# Nanobody design against an anti-sigma factor antagonist

The target was the anti-sigma factor antagonist from a Rhodospirillaceae bacterium.

Target sequence: MEMNLEEVGSISRFILNGKLDAKGAEQIELRFTAAVSGRTKVAIDLAAVDYISSIGIRILVVAGKTVARRGGKLVMFSASETVAKILMAAGVTDFLPLLEDWAAASQSFA

Starting nanobody, numbered sequentially along the chain: QVQLQESGGGLVQPGGSLRLSCAASGFDPGLFYMGWFRQAPGKEREFVAASLTLLDRTNYADSVKGRFTISTDNAKNTVYLQMNSLNSGDTAVYYCAAKSIFNNRVRDPAAYEYWGQGTQVTVSS

This is the structural model for those sequences.
Amino acid sequence: MEMNLEEVGSISRFILNGKLDAKGAEQIELRFTAAVSGRTKVAIDLAAVDYISSIGIRILVVAGKTVARRGGKLVMFSASETVAKILMAAGVTDFLPLLEDWAAASQSFA
Amino acid sequence: QVQLQESGGGLVQPGGSLRLSCAASGFDPGLFYMGWFRQAPGKEREFVAASLTLLDRTNYADSVKGRFTISTDNAKNTVYLQMNSLNSGDTAVYYCAAKSIFNNRVRDPAAYEYWGQGTQVTVSS
Repeated sequence: MEMNLEEVGSISRFILNGKLDAKGAEQIELRFTAAVSGRTKVAIDLAAVDYISSIGIRILVVAGKTVARRGGKLVMFSASETVAKILMAAGVTDFLPLLEDWAAASQSFA
Repeated sequence: QVQLQESGGGLVQPGGSLRLSCAASGFDPGLFYMGWFRQAPGKEREFVAASLTLLDRTNYADSVKGRFTISTDNAKNTVYLQMNSLNSGDTAVYYCAAKSIFNNRVRDPAAYEYWGQGTQVTVSS
């Protein structure tokens, strides 16, 4: 699991690559949590994410709660069909919006 | 190894209160639906309450709404059931259980993968 941060205007785009499972979460959690803690417009790019476990979901949900506490918003976008079904089955999309693409994600902060 | 262990059952008078505890080990209970079920002699196991800490969700059987409260202590990996205003219909063995978040059958005991041994609650005058 790799993570890259890209600032696009006022929006922080977190690009995740690989499997966000127990091992993938261990590889990025410290850096991801630290980077999210100071931000209020967070977009998680899931285009290169192959799989997400309940541990991976916790990382995203906790980050979403952290951002919301500061009055901000965390959205997800570009999930594969497999990852989208996992997120919907867990009920995460009721809390963290899952949007089609970057255009939709960037517009959600307008 | 996943284990669930209930405690806190006992004999209580009608109108009284008890708090049940469920100690979880071998997994993070915050990532599961944690449920309480009960079974009276000769009856089927019935849903009492469930919670998912991850998404701040709770669910109660109609017969216990307003009287019972499910809660968690993440630092202790423990789930609680606070039972108030107890009546004779609450007499049963109470079971703690855990289920995956990847289905929505929260009230169905068949959906729960892990079970404790049970603790007896007896309400008698």

All structures and changes in binding described here were computed from predicted interfaces, not measured.

## CDR1 and CDR3

The first step looked at G30D, and the predicted call was enhanced binding. Neither glycine nor aspartate at this CDR1 position held a steady contact with the target, so the contacts did not explain the gain. Aspartate may have stiffened the loop or added useful negative charge. The variant became the incumbent, the best design so far.

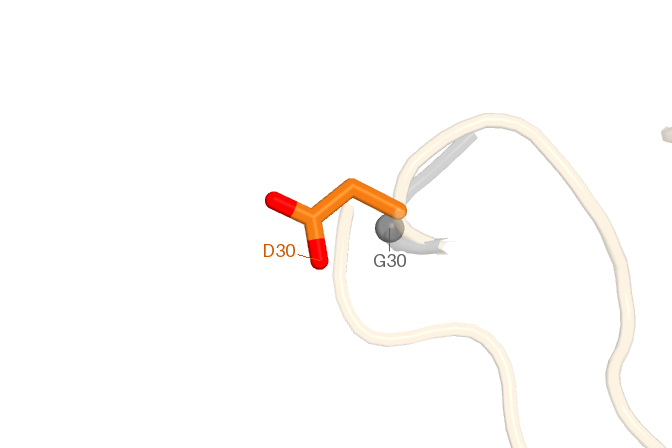
G30D, with no target residue near enough to draw; close-ups show the old side chain in gray, the new one in orange and target residues in blue. Here and below, any dashes link polar atoms that lie close in one sampled model; the text goes by what most predictions agree on, which may be fewer bonds.

Swapping in D30S+K99L gave a weaker predicted binder. Ser30 formed a hydrogen bond to the target's Arg58, while position 99 in CDR3 had no steady contact as lysine or leucine. The binder's Leu31, however, lost its packing against the target's Ile55. That loss, or the missing aspartate charge, may have outweighed the new bond. Neither substitution was kept.

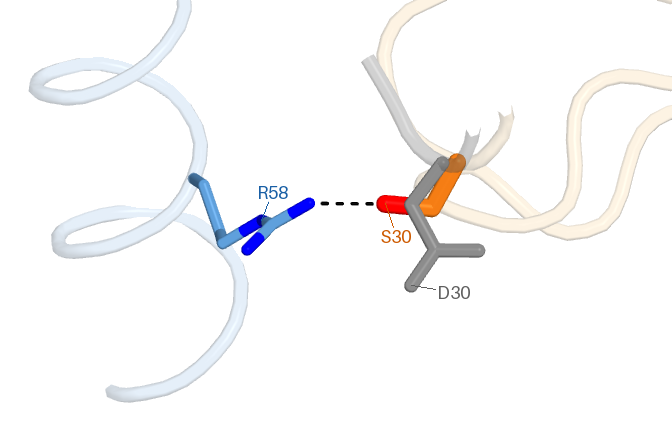
D30S beside the target's Arg58.

The computed verdict on F102Y was greatly reduced binding. Phe102 in CDR3 had nestled against the target's Ser54, Ile57, Ile86 and Ala90, but with tyrosine the model could not place the binder reliably. The only addition was a hydroxyl, which suggested that this largely hydrophobic site lacked either room or a hydrogen-bond partner for it. Phe102 stayed.

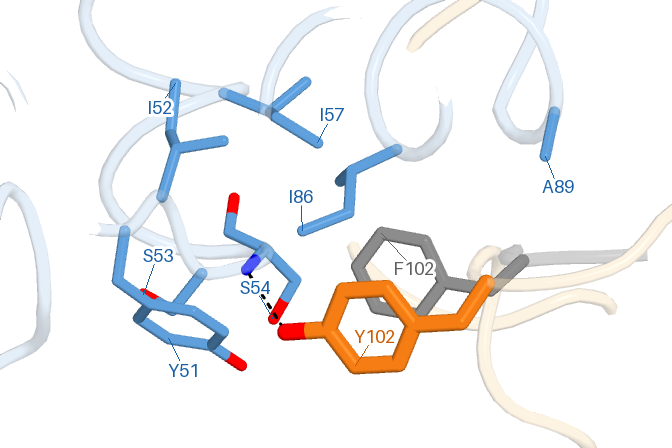
F102Y among target residues including Ser54, Ile57, Ile86 and Ala89.

With I101M, binding would probably be improved, according to the model. Ile101 in CDR3 had touched the target's Ser54 and Ala90. Methionine retained only Ser54 in this structure, while the binder's Leu55 gained contact with the target's Phe95. An unbranched, flexible side chain may have let the neighboring loops settle better. Met101 was carried forward.

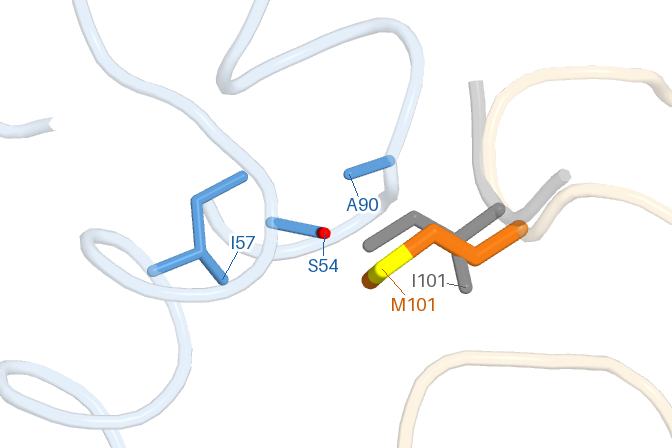
I101M with the target's Ser54, Ile57 and Ala90.

## CDR2 and the central hydrophobic surface

Scoring L55E suggested far poorer binding. The binder's Leu55, in CDR2, had rested on the target's Val61 and Phe95, and the glutamate variant had no dependable binding mode. A carboxylate pressed against these nonpolar side chains would give up water with little in return, a likely reason for the drop. The incumbent stood.

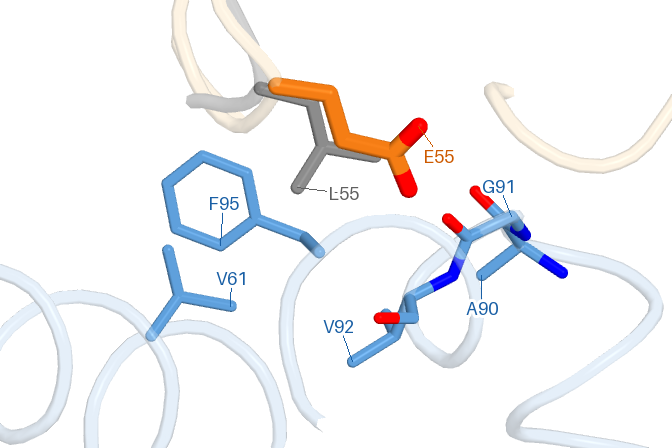
L55E laid onto the earlier design's pose, near the target's Val61, Val92 and Phe95.

Next came R57D, predicted to reduce binding sharply. The binder's Arg57 had lain against the target's loop residue Gly91, hydrogen-bonded to its backbone and formed a salt bridge with the target's Asp94. With aspartate, the complex was no longer predicted with confidence. The short, acidic side chain could not donate that hydrogen bond and probably repelled Asp94, so arginine was retained.

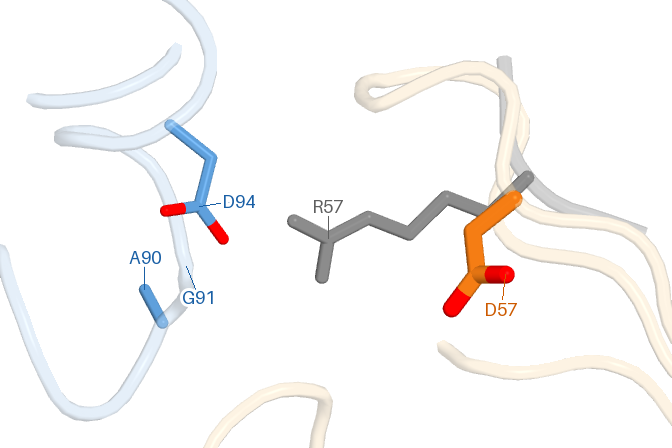
R57D laid onto the earlier design's pose, with the target's Ala90, Gly91 and Asp94.

L31Q+M101F left the binder much weaker in the prediction. Leu31 in CDR1 had covered the target's Ser54, Ile55 and Arg58, and Met101 had met Ser54 from CDR3. The variant's placement was too uncertain to read new contacts. Glutamine made a nonpolar contact polar and phenylalanine replaced a pliable chain with a rigid ring, so either could have been responsible. Both were dropped.

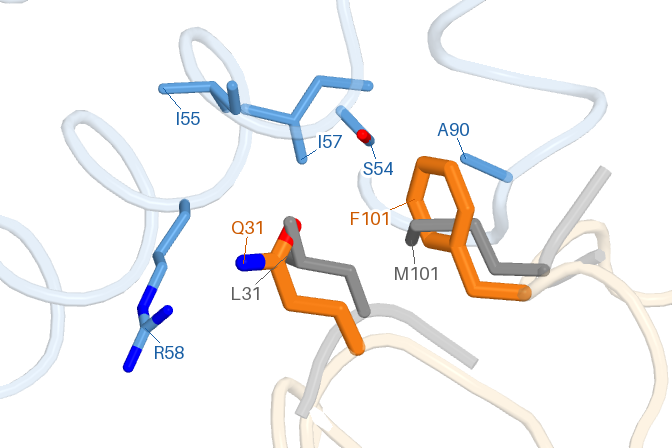
L31Q+M101F around the target's Ser54, Ile55, Ile57, Arg58 and Ala90.

For L54R, the modelled verdict was a large loss of binding. The binder's Leu54 had sat against the target's Arg58 and Val61, with a backbone hydrogen bond to the target's Lys65. No convincing complex emerged with arginine, which presumably disrupted the packing and brought positive charge to an already basic part of the helix. Leucine remained.

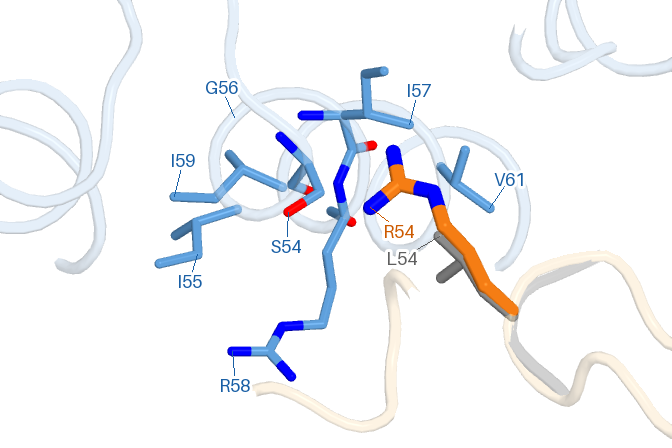
L54R laid onto the earlier design's pose, near target residues including Ile57, Arg58 and Val61.

## The Ala89 edge and the Val61 patch

Making T53S+N104Q was expected to improve binding. Position 53 in CDR2 only grazed the target's Lys65, whether threonine or serine. In CDR3, Asn104 had made no steady contact, whereas Gln104, longer by a methylene, hydrogen-bonded to the backbone of the target's Ala89. The added reach was a plausible explanation, although neither substitution was tested alone. Both entered the incumbent.

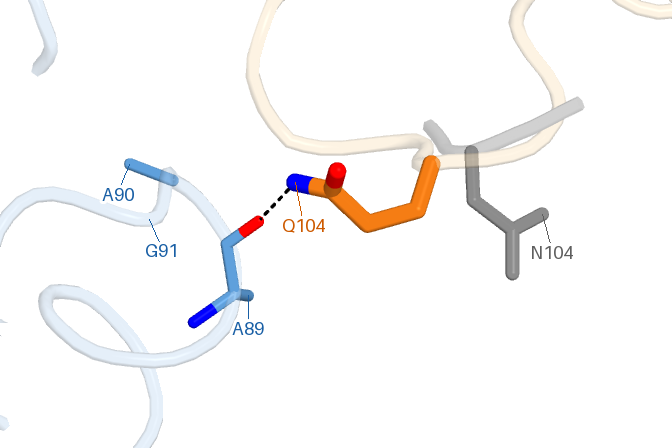
N104Q beside the target's Ala89, Ala90 and Gly91.

The calculation for L55R+Q104L pointed to much poorer binding. The binder's Leu55 had been in contact with the target's Val61, and Gln104 had bonded to the target's Ala89 backbone. The model found no reliable arrangement for the variant. Arginine put a charge on a nonpolar patch, as glutamate had earlier, and leucine could not replace glutamine's side-chain hydrogen bond. The pair was rejected.

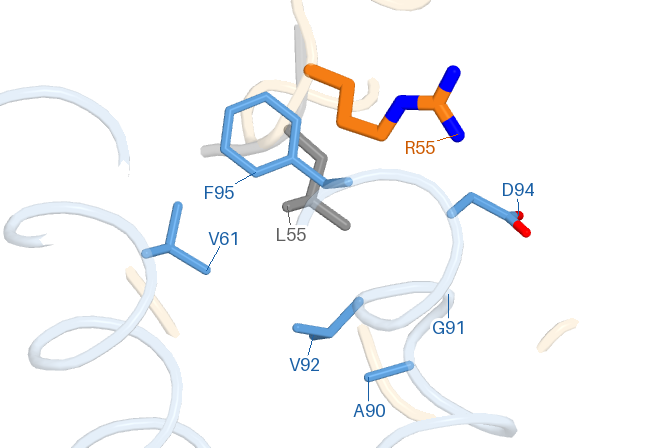
L55R laid onto the earlier design's pose, with target residues including Val61, Val92, Asp94 and Phe95.

The following step examined D30L+L55K, and the predicted call was strongly reduced binding. In the incumbent, Asp30 now formed a salt bridge with the target's Arg58, a possible clue to its earlier benefit. Leucine there could not pair with that charge, and lysine at binder position 55 again replaced the nonpolar contact with the target's Val61 with a charged group. The variant could not be docked with confidence and was set aside.

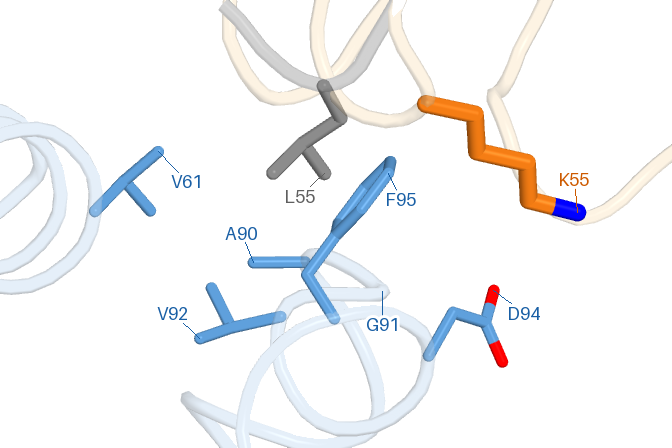
L55K among target residues including Val61, Gly91, Val92 and Phe95.

With L55N+R57K swapped in, the design came out a far weaker predicted binder, with no trustworthy placement. Asparagine was uncharged but still a polar substitute for the leucine on the target's Val61. Lysine kept the charge of the binder's Arg57 but lacked the broad guanidinium group suited to engaging the target's Gly91 backbone and Asp94 together. Their effects could not be separated, and the incumbent was unchanged.

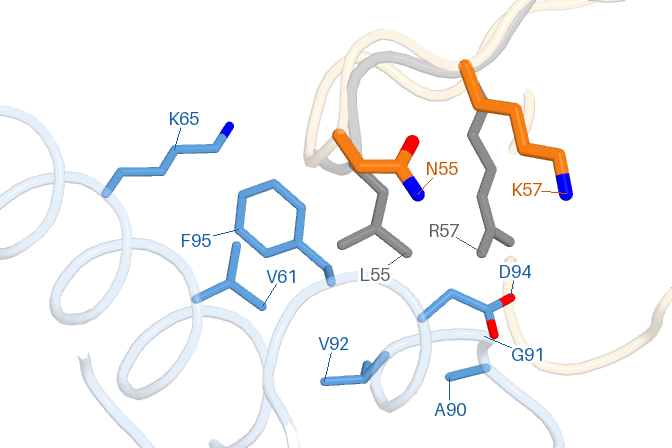
L55N+R57K laid onto the earlier design's pose, near the target's Val61, Gly91, Asp94 and Phe95.

## Around the target's Ser54 and Arg58

The predicted verdict on D30E+M101F was severely reduced binding. Asp30 had paired with the target's Arg58, and Met101 by now touched both Ser54 and Ala90 of the target. The variant's position on the target was unresolved. Because glutamate preserved the charge and M101F had already appeared in an unfavorable pair, suspicion fell on the ring, though the longer acid was not cleared. Neither was adopted.

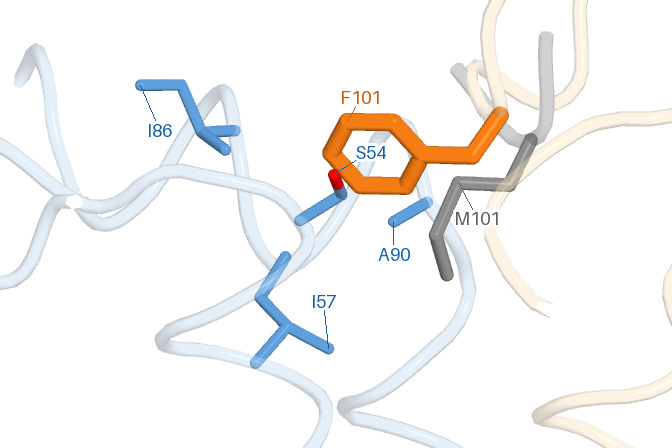
M101F with the target's Ser54, Ile57, Ile86 and Ala90.

If M101Y were made, the model indicated, binding would be badly compromised. Methionine had fitted against the target's Ser54 and Ala90, while tyrosine yielded no credible complex. This lone substitution agreed with both phenylalanine-containing variants. The space beside the binder's Phe102 seemed to accept an aliphatic chain, isoleucine or methionine, but not an aromatic ring. Met101 stayed.

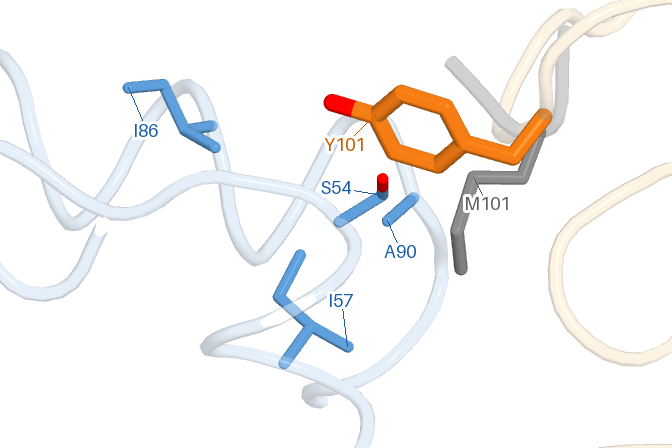
M101Y laid onto the earlier design's pose, with the target's Ser54, Ile57, Ile86 and Ala90.

Scoring D28E+Y33W suggested better binding. Both substitutions lay in CDR1. Glu28 maintained the salt bridge that Asp28 had made with the target's Arg58, and neither tyrosine nor tryptophan at position 33 touched the target steadily. Elsewhere, the binder's Leu55 gained contact with the target's Val92. The larger ring may have shifted CDR2 indirectly, but the contacts did not show which change helped. Both were carried forward.

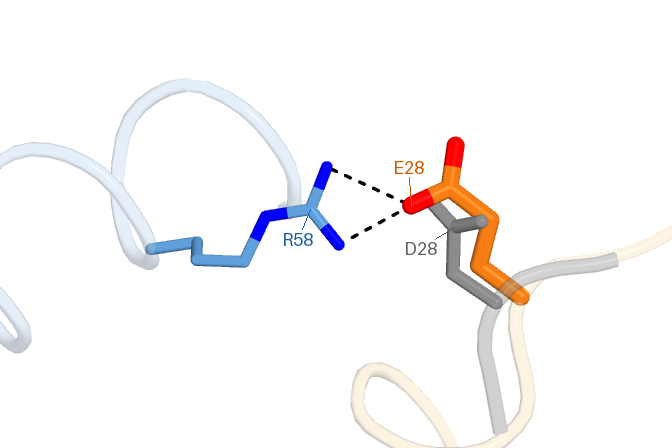
D28E beside the target's Arg58.

## The Val92 patch and the periphery

L55W+Q104H was looked at next and was predicted to reduce binding greatly. The binder's Leu55 had touched the target's Val61, Val92 and Phe95, and tryptophan kept these while spreading onto Ala90 and Gly91. His104 kept the hydrogen bond to the target's Ala89 backbone, leaned on that residue and also bonded to the target's Met88 backbone.

The binder's Leu31, meanwhile, lost the target's Ile55, as it had with D30S+K99L. The bulkier rings may have pried CDR1 away, so a broader contact surface did not mean a better fit. The incumbent held.

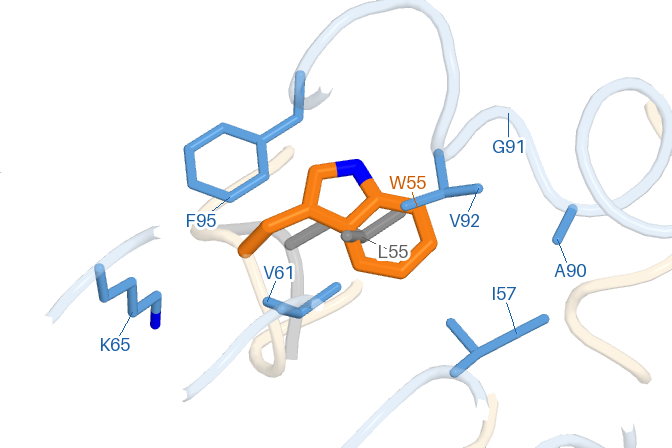
L55W among target residues including Val61, Ala90, Gly91, Val92 and Phe95.

Swapping in E28D+A111E produced a stronger predicted binder. The restored Asp28 formed the same salt bridge with the target's Arg58 as glutamate had, and position 111 in CDR3 made no steady contact before or after. The contacts offered no explanation, though Glu111 might have influenced loop shape or overall charge. Since changes in both directions at position 28 had accompanied gains, either acid appeared acceptable there. Both substitutions were kept.

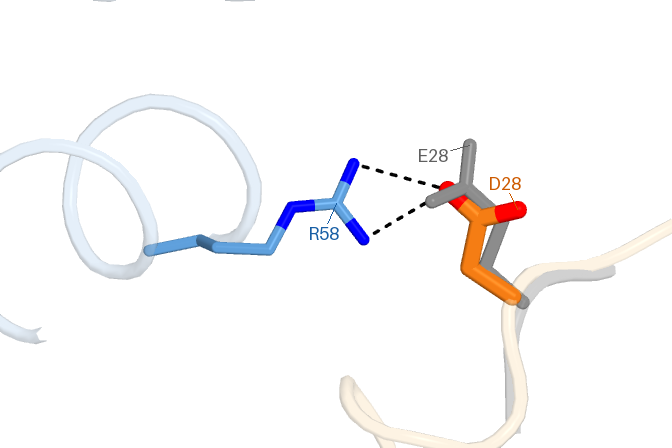
E28D beside the target's Arg58.

## The resulting interface

The best design overall carried G30D+Y33W+T53S+I101M+N104Q+A111E relative to the start. Its predicted binding was far better than the starting nanobody's, and its interface was modelled with confidence.

Final sequence: QVQLQESGGGLVQPGGSLRLSCAASGFDPDLFWMGWFRQAPGKEREFVAASLSLLDRTNYADSVKGRFTISTDNAKNTVYLQMNSLNSGDTAVYYCAAKSMFNQRVRDPAEYEYWGQGTQVTVSS

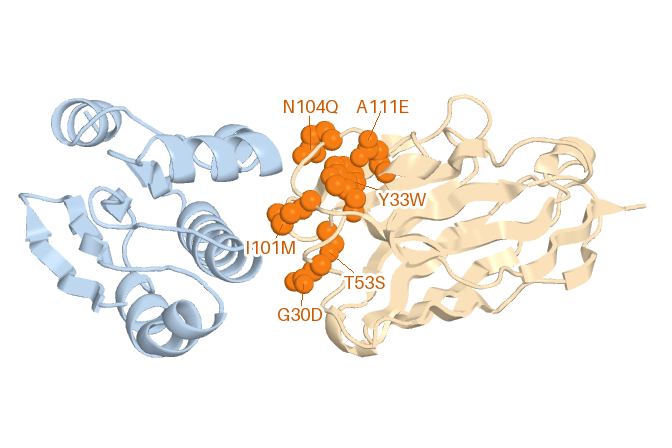
The whole final complex, with the target in pale blue, the binder in pale orange and side chains that differ from the start as orange spheres.

The predictions favored a closely fitted hydrophobic center. In CDR3, that meant phenylalanine at 102 against the target's Ser54, Ile57, Ile86 and Ala90, with flexible methionine beside it at 101. Leucines supplied the rest: binder position 31 over the target's Ser54, Ile55 and Arg58, position 54 against its Arg58 and Val61, and position 55 on its Val61 and Val92.

Around that center, the models favored matched charges and bonds to the target's backbone. Acids at binder positions 28 and 30 paired with the target's Arg58, and the binder's Arg57 engaged the target's Gly91 and Asp94. The binder's Asp56, never varied, formed a salt bridge with the target's Lys65, while Gln104 reached the target's Ala89 backbone.

The predictions argued against a hydroxyl on the ring at binder position 102, an aromatic at 101, a positive charge at 54 and an acid at 57. Every replacement for Leu55, whether charged, polar or bulky, also came in a far poorer predicted design, although only glutamate was tested alone. For this target, they favored preserving the snug nonpolar fit, including the binder's Leu31 on the target's Ile55, and placing polar groups at its edge.